# Side-chain replacements in an antibody Fv against a Micromonosporaceae carrier domain

A helical glutamate, met in the starting model by an arginine from each antibody chain, is the most distinctive residue of this site on a carrier domain-containing protein from Micromonosporaceae.

Target sequence: MQRVASPTVAEIVDVVVRLLADECGMSEADVRDELEEGGWELPIDSLRIVEILTRVEQDFDVEVPADVDSARSMRSVRAFAEVVRAACTTSDRSPS

Starting Fv: VH: QITLKESGPTLVKPTQTLTLTCTFSGFNSKQLFLAISWIRQPPGKALEWLALIWFGGKKYNNPSLKSRLTVTKDTSKNQVVLTMTNMDPVDTATYYCARSGLPRKFDYWGQGTLVTVSS VL: DIQMTQSPSSLSTSVGDRVTITCRASQGILIGLAWYQQKPGKAPKLLIYEADTLQSGVASRFSGSGSGTDFTFTISSLQPEDVATYFCQQTFERPLTFGQGTKLEIK

Predicted complex (target, then binder):
Amino acid sequence: MQRVASPTVAEIVDVVVRLLADECGMSEADVRDELEEGGWELPIDSLRIVEILTRVEQDFDVEVPADVDSARSMRSVRAFAEVVRAACTTSDRSPS
Amino acid sequence: QITLKESGPTLVKPTQTLTLTCTFSGFNSKQLFLAISWIRQPPGKALEWLALIWFGGKKYNNPSLKSRLTVTKDTSKNQVVLTMTNMDPVDTATYYCARSGLPRKFDYWGQGTLVTVSS
Amino acid sequence: DIQMTQSPSSLSTSVGDRVTITCRASQGILIGLAWYQQKPGKAPKLLIYEADTLQSGVASRFSGSGSGTDFTFTISSLQPEDVATYFCQQTFERPLTFGQGTKLEIK
């Protein structure tokens, strides 16, 4: 058993926070404060969505076939992360 | 209402340093997911992106202008400042500041200021 | 740097006609493309972003399409107030770069 389980909602939110922090030059704590002040609305575009999905695939060794348009329609960071989590599959999971 | 306005000299001699200030309203530097870019347009030519500063502090310069550019945010005001060293007649252009964020698009622009570089 | 090439460089057509302008990126930019309108002596005005999304307050006769390297901007029925220069811009990576523009006139 060497396969990592699919990421949690919280772990996907951490990816979003880290990418925003890196792009804008903020600490992750400041990003979380800004998101909280904005009601946790998702402040990203379709190009960032692709970047987030790629980072989740890399960090958690999963495949994320989520449709970018479906993920983009989510208005909150949590709803976005739920769509991504639900779409994740692990590449090595045995069916038996 | 969102506005931006460029201010600074309109005539600069070759080798001098240009300093332009962008003053904005309707949004402020506490909105850390926003950025200000400087963009110029030589007469009759294409727009050229010069520099960007996120209100979170991260800065990016067009590498084609090397170290000639400095962009800063005045934390006491709603202002962003561009400094461009060693001006040359080829730098004659209209200089704009424009707002961007996530997504990356320039949704609000200042009216622009023409800077002429000549002896 | 990603080069943006527009075609045609100028265009003269009649009120009510359909106008099509194309923009090609020198490498793939996904849907990271915006379209601007610029009238003489004025700043650019954003019309379309993410290739096909209409900016708020922009007339519905303007539209965009494409992905990857080939993009199209369309005015469905040209109006007299649409006389301007139109630019594409890639929003995919820094340095951000613009097309050389298409000057649109009414004959």

All structures and binding effects here are computed and await experimental confirmation. Binder residues are marked HC (heavy chain) or LC (light chain), and unmarked residues belong to the target. Numbering is sequential along each chain. Each variant is built on, and compared with, the best design so far, called the incumbent.

## HC W54->Y

HC W54, in CDR-H2, lies against E23 and C24 and hydrogen-bonds to the side chain and backbone of E23. The tyrosine variant is predicted to perform better than the starting design and becomes the incumbent.

Tyrosine keeps all but the backbone bond, while HC K58 and HC L102 gain contacts with C24. The smaller ring may let its neighbors settle closer.

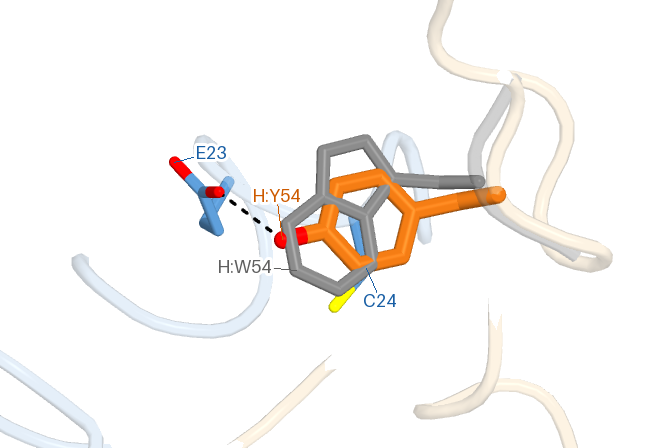
HC W54->Y beside E23 and C24, with the old side chain gray, the new one orange and target residues blue. Throughout, dashed lines are the polar contacts of just the one model drawn; the text counts only contacts that most of the models share.

## LC E50->S

LC E50, in CDR-L2, rests against D45 despite their shared negative charge. The prediction for serine is far worse binding. The variant cannot be placed on the target with confidence, which suggests that the glutamate contributes more than any repulsion costs.

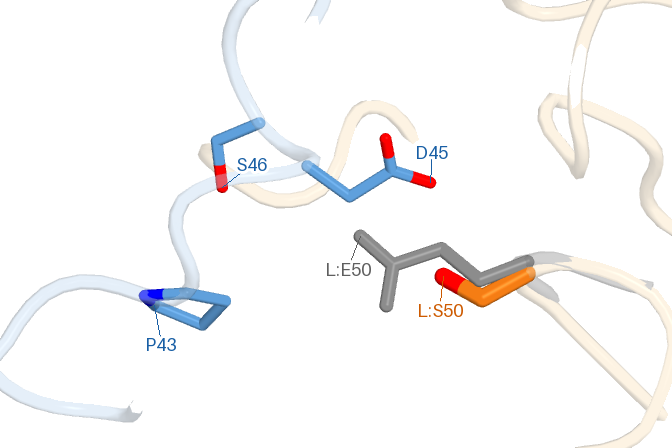
LC E50->S overlaid on the incumbent's pose, near P43, D45 and S46.

## HC F33->P / HC G57->L

HC F33, in CDR-H1, covers L20, M26, V31, E34 and L35, while HC G57 grazes C24. Relative to the incumbent, predicted affinity is lowered.

The Fv binds differently, with proline against E34 and E37 and leucine just reaching E37. Uncovering the largely hydrophobic patch is a plausible cost, though neither replacement is tested alone.

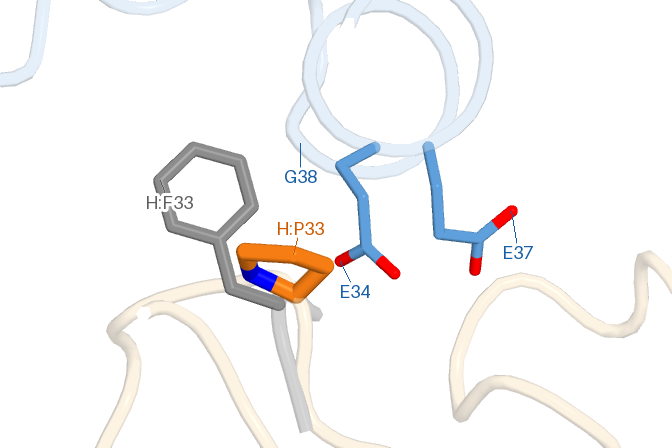
HC F33->P with E34, E37 and G38.

## HC Y54->R

HC Y54 hydrogen-bonds to E23 and contacts C24. With arginine, modelled target engagement is greatly reduced.

In a different pose, the arginine forms a salt bridge with E34 and touches E37. A flexible cation appears to be a poor substitute for the ring, even beside acidic E23.

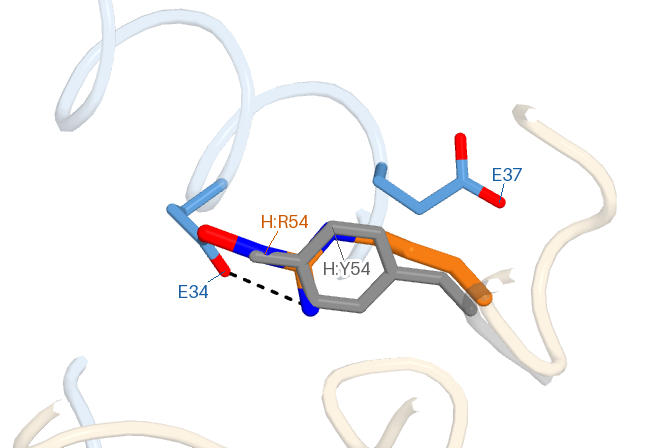
HC Y54->R with E34 and E37.

## HC Y54->A

This replacement removes the ring and hydroxyl that meet E23 and C24. Judged against the incumbent, the variant's predicted hold is looser. Alanine makes no lasting contact and the pose changes, suggesting that the ring helps position CDR-H2.

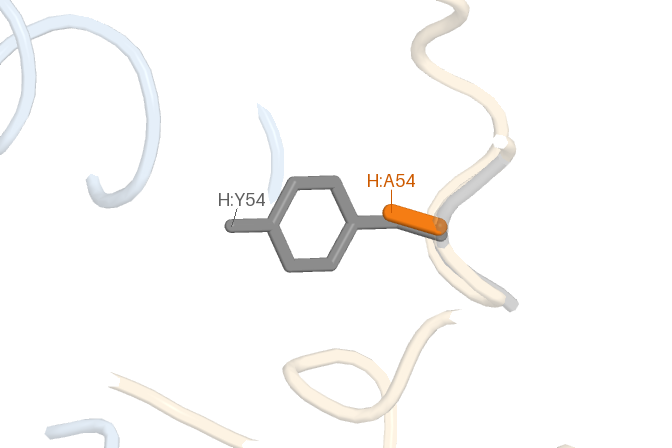
HC Y54->A in close-up.

## HC L32->Y

HC L32, in CDR-H1, touches M26 and E34, and its backbone hydrogen-bonds to E34. The variant is predicted to perform on par with the incumbent, which stays.

Tyrosine retains the M26 contact and the backbone bond but loses the packing against E34, so the extra bulk seems to add little.

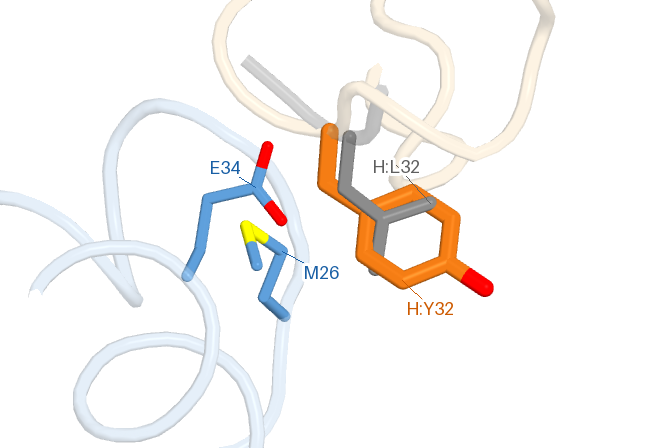
HC L32->Y beside M26 and E34.

## HC Y54->W / LC F92->L

HC Y54 engages E23 and C24, whereas LC F92, in CDR-L3, has no stable contact. Binding is expected to be essentially unchanged, and neither replacement is kept.

Tryptophan preserves the packing but bonds to the backbone of E23, and leucine reaches L47. HC L102 exchanges its C24 contact for a backbone bond to R48. These gains may offset the return to tryptophan.

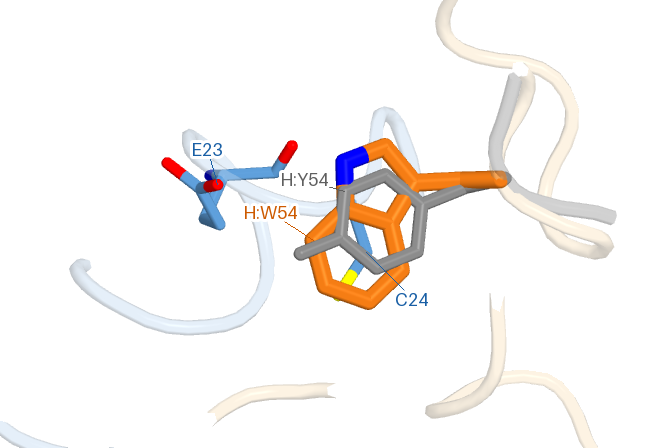
HC Y54->W beside E23 and C24.

## HC F33->E / HC P103->T

HC F33 occupies the patch around M26 and L35, while HC P103, in CDR-H3, makes no consistent contact. Computed affinity is raised, and both replacements pass into the incumbent.

Glutamate touches only P43, and threonine meets D45. HC Q31 gains M26 contact and a backbone bond to E34, and HC L32 reaches V31. The benefit could come from either loop, and this comparison alone cannot assign it.

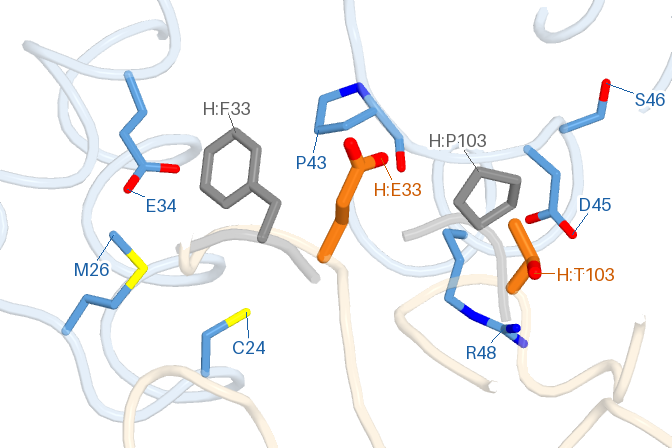
HC F33->E / HC P103->T amid M26, E34, P43 and D45.

## HC Q31->S / LC R94->Y

HC Q31 contacts M26 and bonds through its backbone to E34, and LC R94 forms a salt bridge with E23. Predicted engagement is reduced.

Serine only brushes E34, tyrosine offers E23 a neutral hydrogen bond, and HC L32, HC Y60 and HC R104 each lose some packing. Both the missing charge pair and the shorter CDR-H1 side chain may contribute.

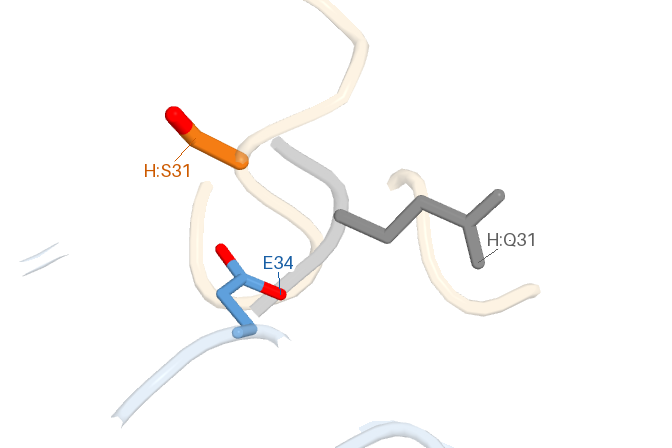
HC Q31->S near E34.

## HC E33->F

HC E33 touches P43 alone. With phenylalanine restored, the modelled hold on the target is firmer, and this variant becomes the incumbent.

The ring spans L20, M26, V31, E34, L35 and P43, although HC Q31 and HC L32 give up their recent gains. A nonpolar side chain probably suits this patch better than a carboxylate near E34. Only HC P103->T now separates this design from the earlier HC W54->Y incumbent, so the successive improvements imply that threonine helps.

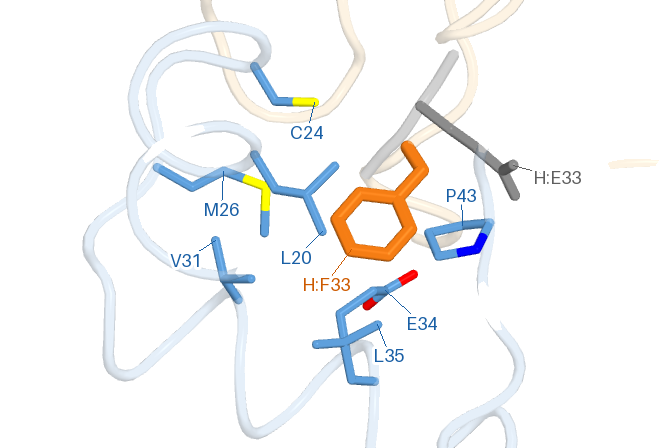
HC E33->F among L20, M26, V31, E34, L35 and P43.

## HC K58->R / HC L102->I

HC K58 runs along E23, C24 and G25 and bonds to the backbones of D22 and C24. HC L102 touches L20, E23 and P43, and its backbone bonds to R48. The variant's predicted performance matches the incumbent's, and it is not retained.

Arginine reproduces the lysine's contacts. Isoleucine lies against L20, C24 and R48 and keeps the backbone bond. Conserved chemistry probably explains the tolerance.

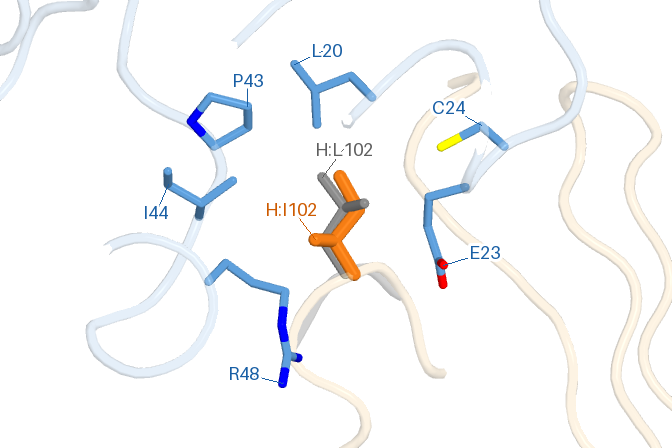
HC L102->I with L20, E23, C24, P43 and R48.

## HC L32->V / LC R94->Q

HC L32 contacts M26 and E34, with a backbone bond to the latter, while LC R94 pairs with E23. Worse binding is predicted.

Valine keeps the packing without the bond, glutamine scarcely reaches E23, and HC F33 loses M26. The lost salt bridge is again a candidate cause, but again it is not isolated.

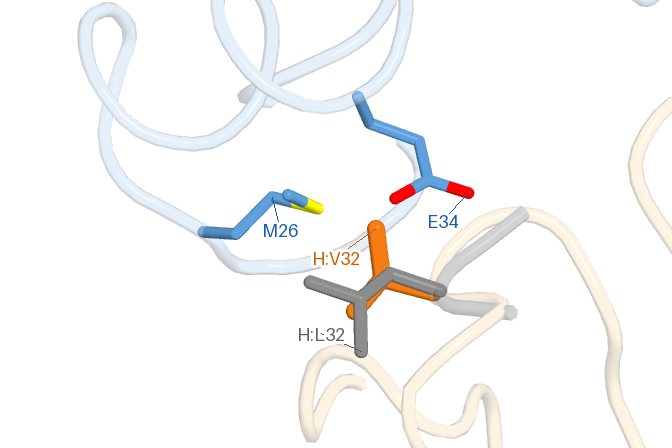
HC L32->V beside M26 and E34.

## LC I29->L / LC E50->R

LC I29 skims L47, while LC E50 lies against D45 and bonds to the S46 backbone. Relative to the incumbent, computed affinity is sharply lowered.

The pose shifts, bringing arginine to C24 and leucine near G25, and CDR-H3 loses contacts with R48. Together with the serine variant, this suggests that LC E50 helps orient the light chain.

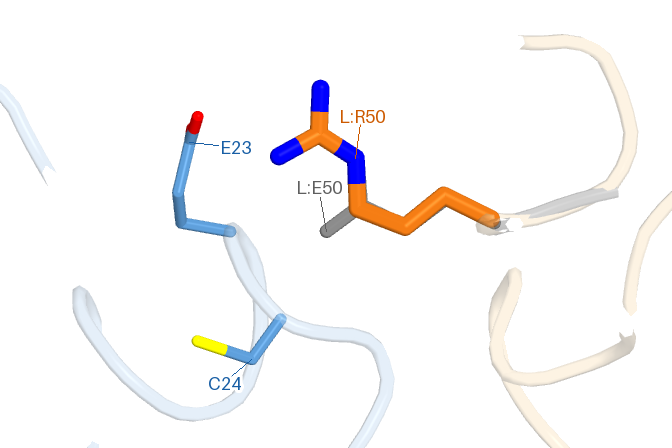
LC E50->R with E23 and C24.

## LC T53->R

LC T53, in CDR-L2, has no persistent target contact. Modelled engagement with arginine is comparable, so threonine stays.

The arginine approaches the like-charged R72, while LC I31 gains V68 contact and LC E50 adds a bond to S46. Repulsion and added contacts may cancel.

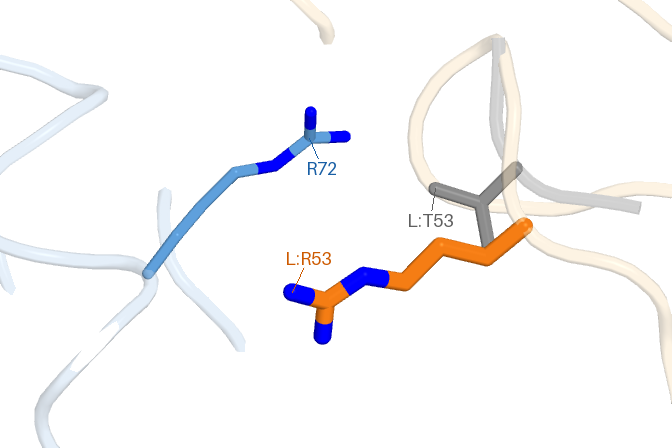
LC T53->R near R72.

## HC F33->M / LC E93->S

HC F33 fills the hydrophobic patch, and LC E93 has no regular partner on the target. The predicted hold is neither firmer nor looser, and the incumbent stands.

Methionine covers nearly the same surface, exchanging L20 for C24, and serine remains unengaged. A flexible nonpolar chain can apparently stand in for the ring.

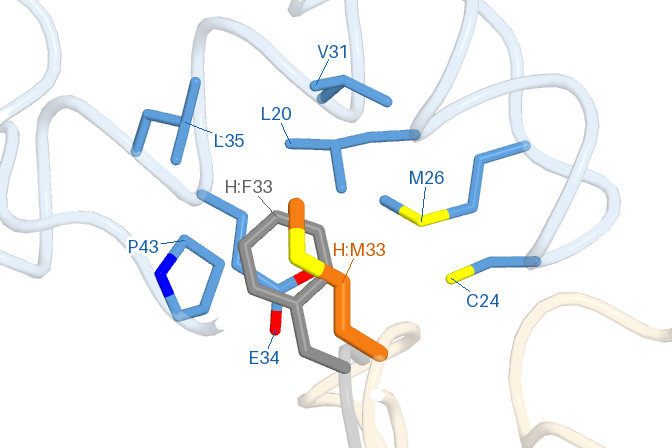
HC F33->M among L20, C24, M26, V31, L35 and P43.

## HC F33->I / HC G56->Y

HC F33 sits on the patch that includes M26, and HC G56 lightly touches C24, G25 and M26. The variant is predicted to perform far worse than the incumbent.

No reliable pose emerges, so contacts cannot explain the result. Tyrosine may crowd the space beside the glycine, or branched isoleucine may fit the patch poorly.

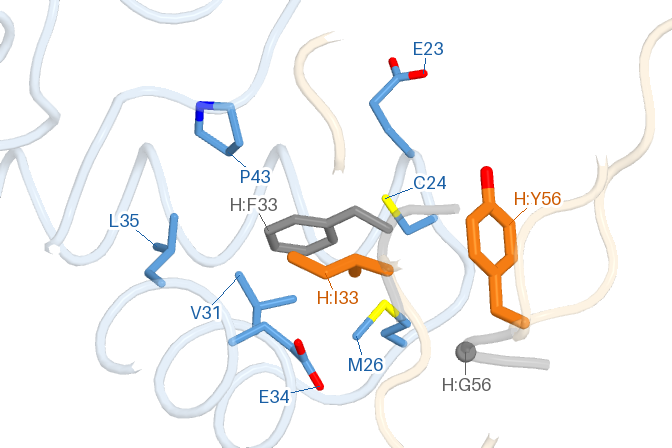
HC F33->I / HC G56->Y with E23, C24, M26, V31 and L35.

## LC L30->Y

LC L30, in CDR-L1, leans on L47. No appreciable change in binding is expected, and leucine is kept.

Tyrosine spreads across S46, L47 and V50, while HC R104 loses its packing against R48, possibly offsetting the broader contact.

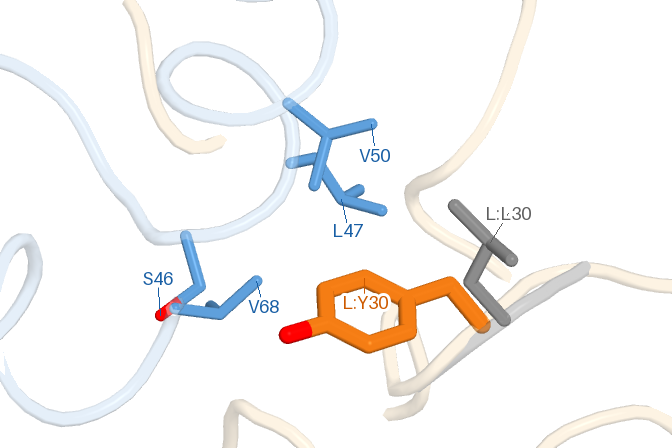
LC L30->Y with S46, L47, V50 and V68.

## The best design: HC W54->Y / HC P103->T

Final Fv: VH: QITLKESGPTLVKPTQTLTLTCTFSGFNSKQLFLAISWIRQPPGKALEWLALIYFGGKKYNNPSLKSRLTVTKDTSKNQVVLTMTNMDPVDTATYYCARSGLTRKFDYWGQGTLVTVSS VL: DIQMTQSPSSLSTSVGDRVTITCRASQGILIGLAWYQQKPGKAPKLLIYEADTLQSGVASRFSGSGSGTDFTFTISSLQPEDVATYFCQQTFERPLTFGQGTKLEIK

This design is predicted to bind far better than the starting Fv, and its interface is modelled with moderate confidence.

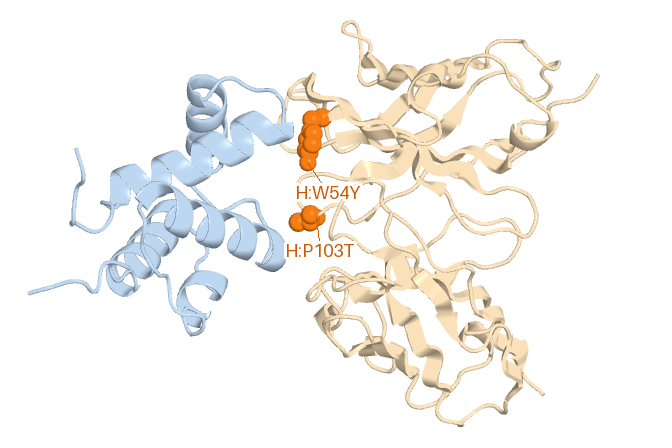
The final complex, with the target pale blue, the binder pale orange, and HC Y54 and HC T103 as orange spheres.

## What the predictions favor

Around E23, the predictions favor aromatic hydrogen-bond donors combined with positive charges. HC Y54 and HC Y60 supply hydrogen bonds, HC R104 and LC R94 form salt bridges, and lysine or arginine at HC 58 follows the adjacent target backbone. At HC 54, tyrosine outranks tryptophan when exchanged alone, and alanine and especially arginine are disfavored.

The patch formed by L20, M26, V31, L35 and P43 suits a large nonpolar residue at HC 33, phenylalanine or apparently methionine, with leucine or isoleucine nearby at HC 102. Near D45 and S46, the models prefer threonine over proline at HC 103, and glutamate at LC 50 despite the neighboring negative charge.

Tyrosine at HC 32 or LC 30 brings no predicted gain. The predictions argue against shortening LC E50 to serine or, probably, reversing its charge. Evidence from paired replacements only also counsels against neutralizing LC R94, placing proline or isoleucine at HC 33, and adding bulk at HC G56 or HC G57.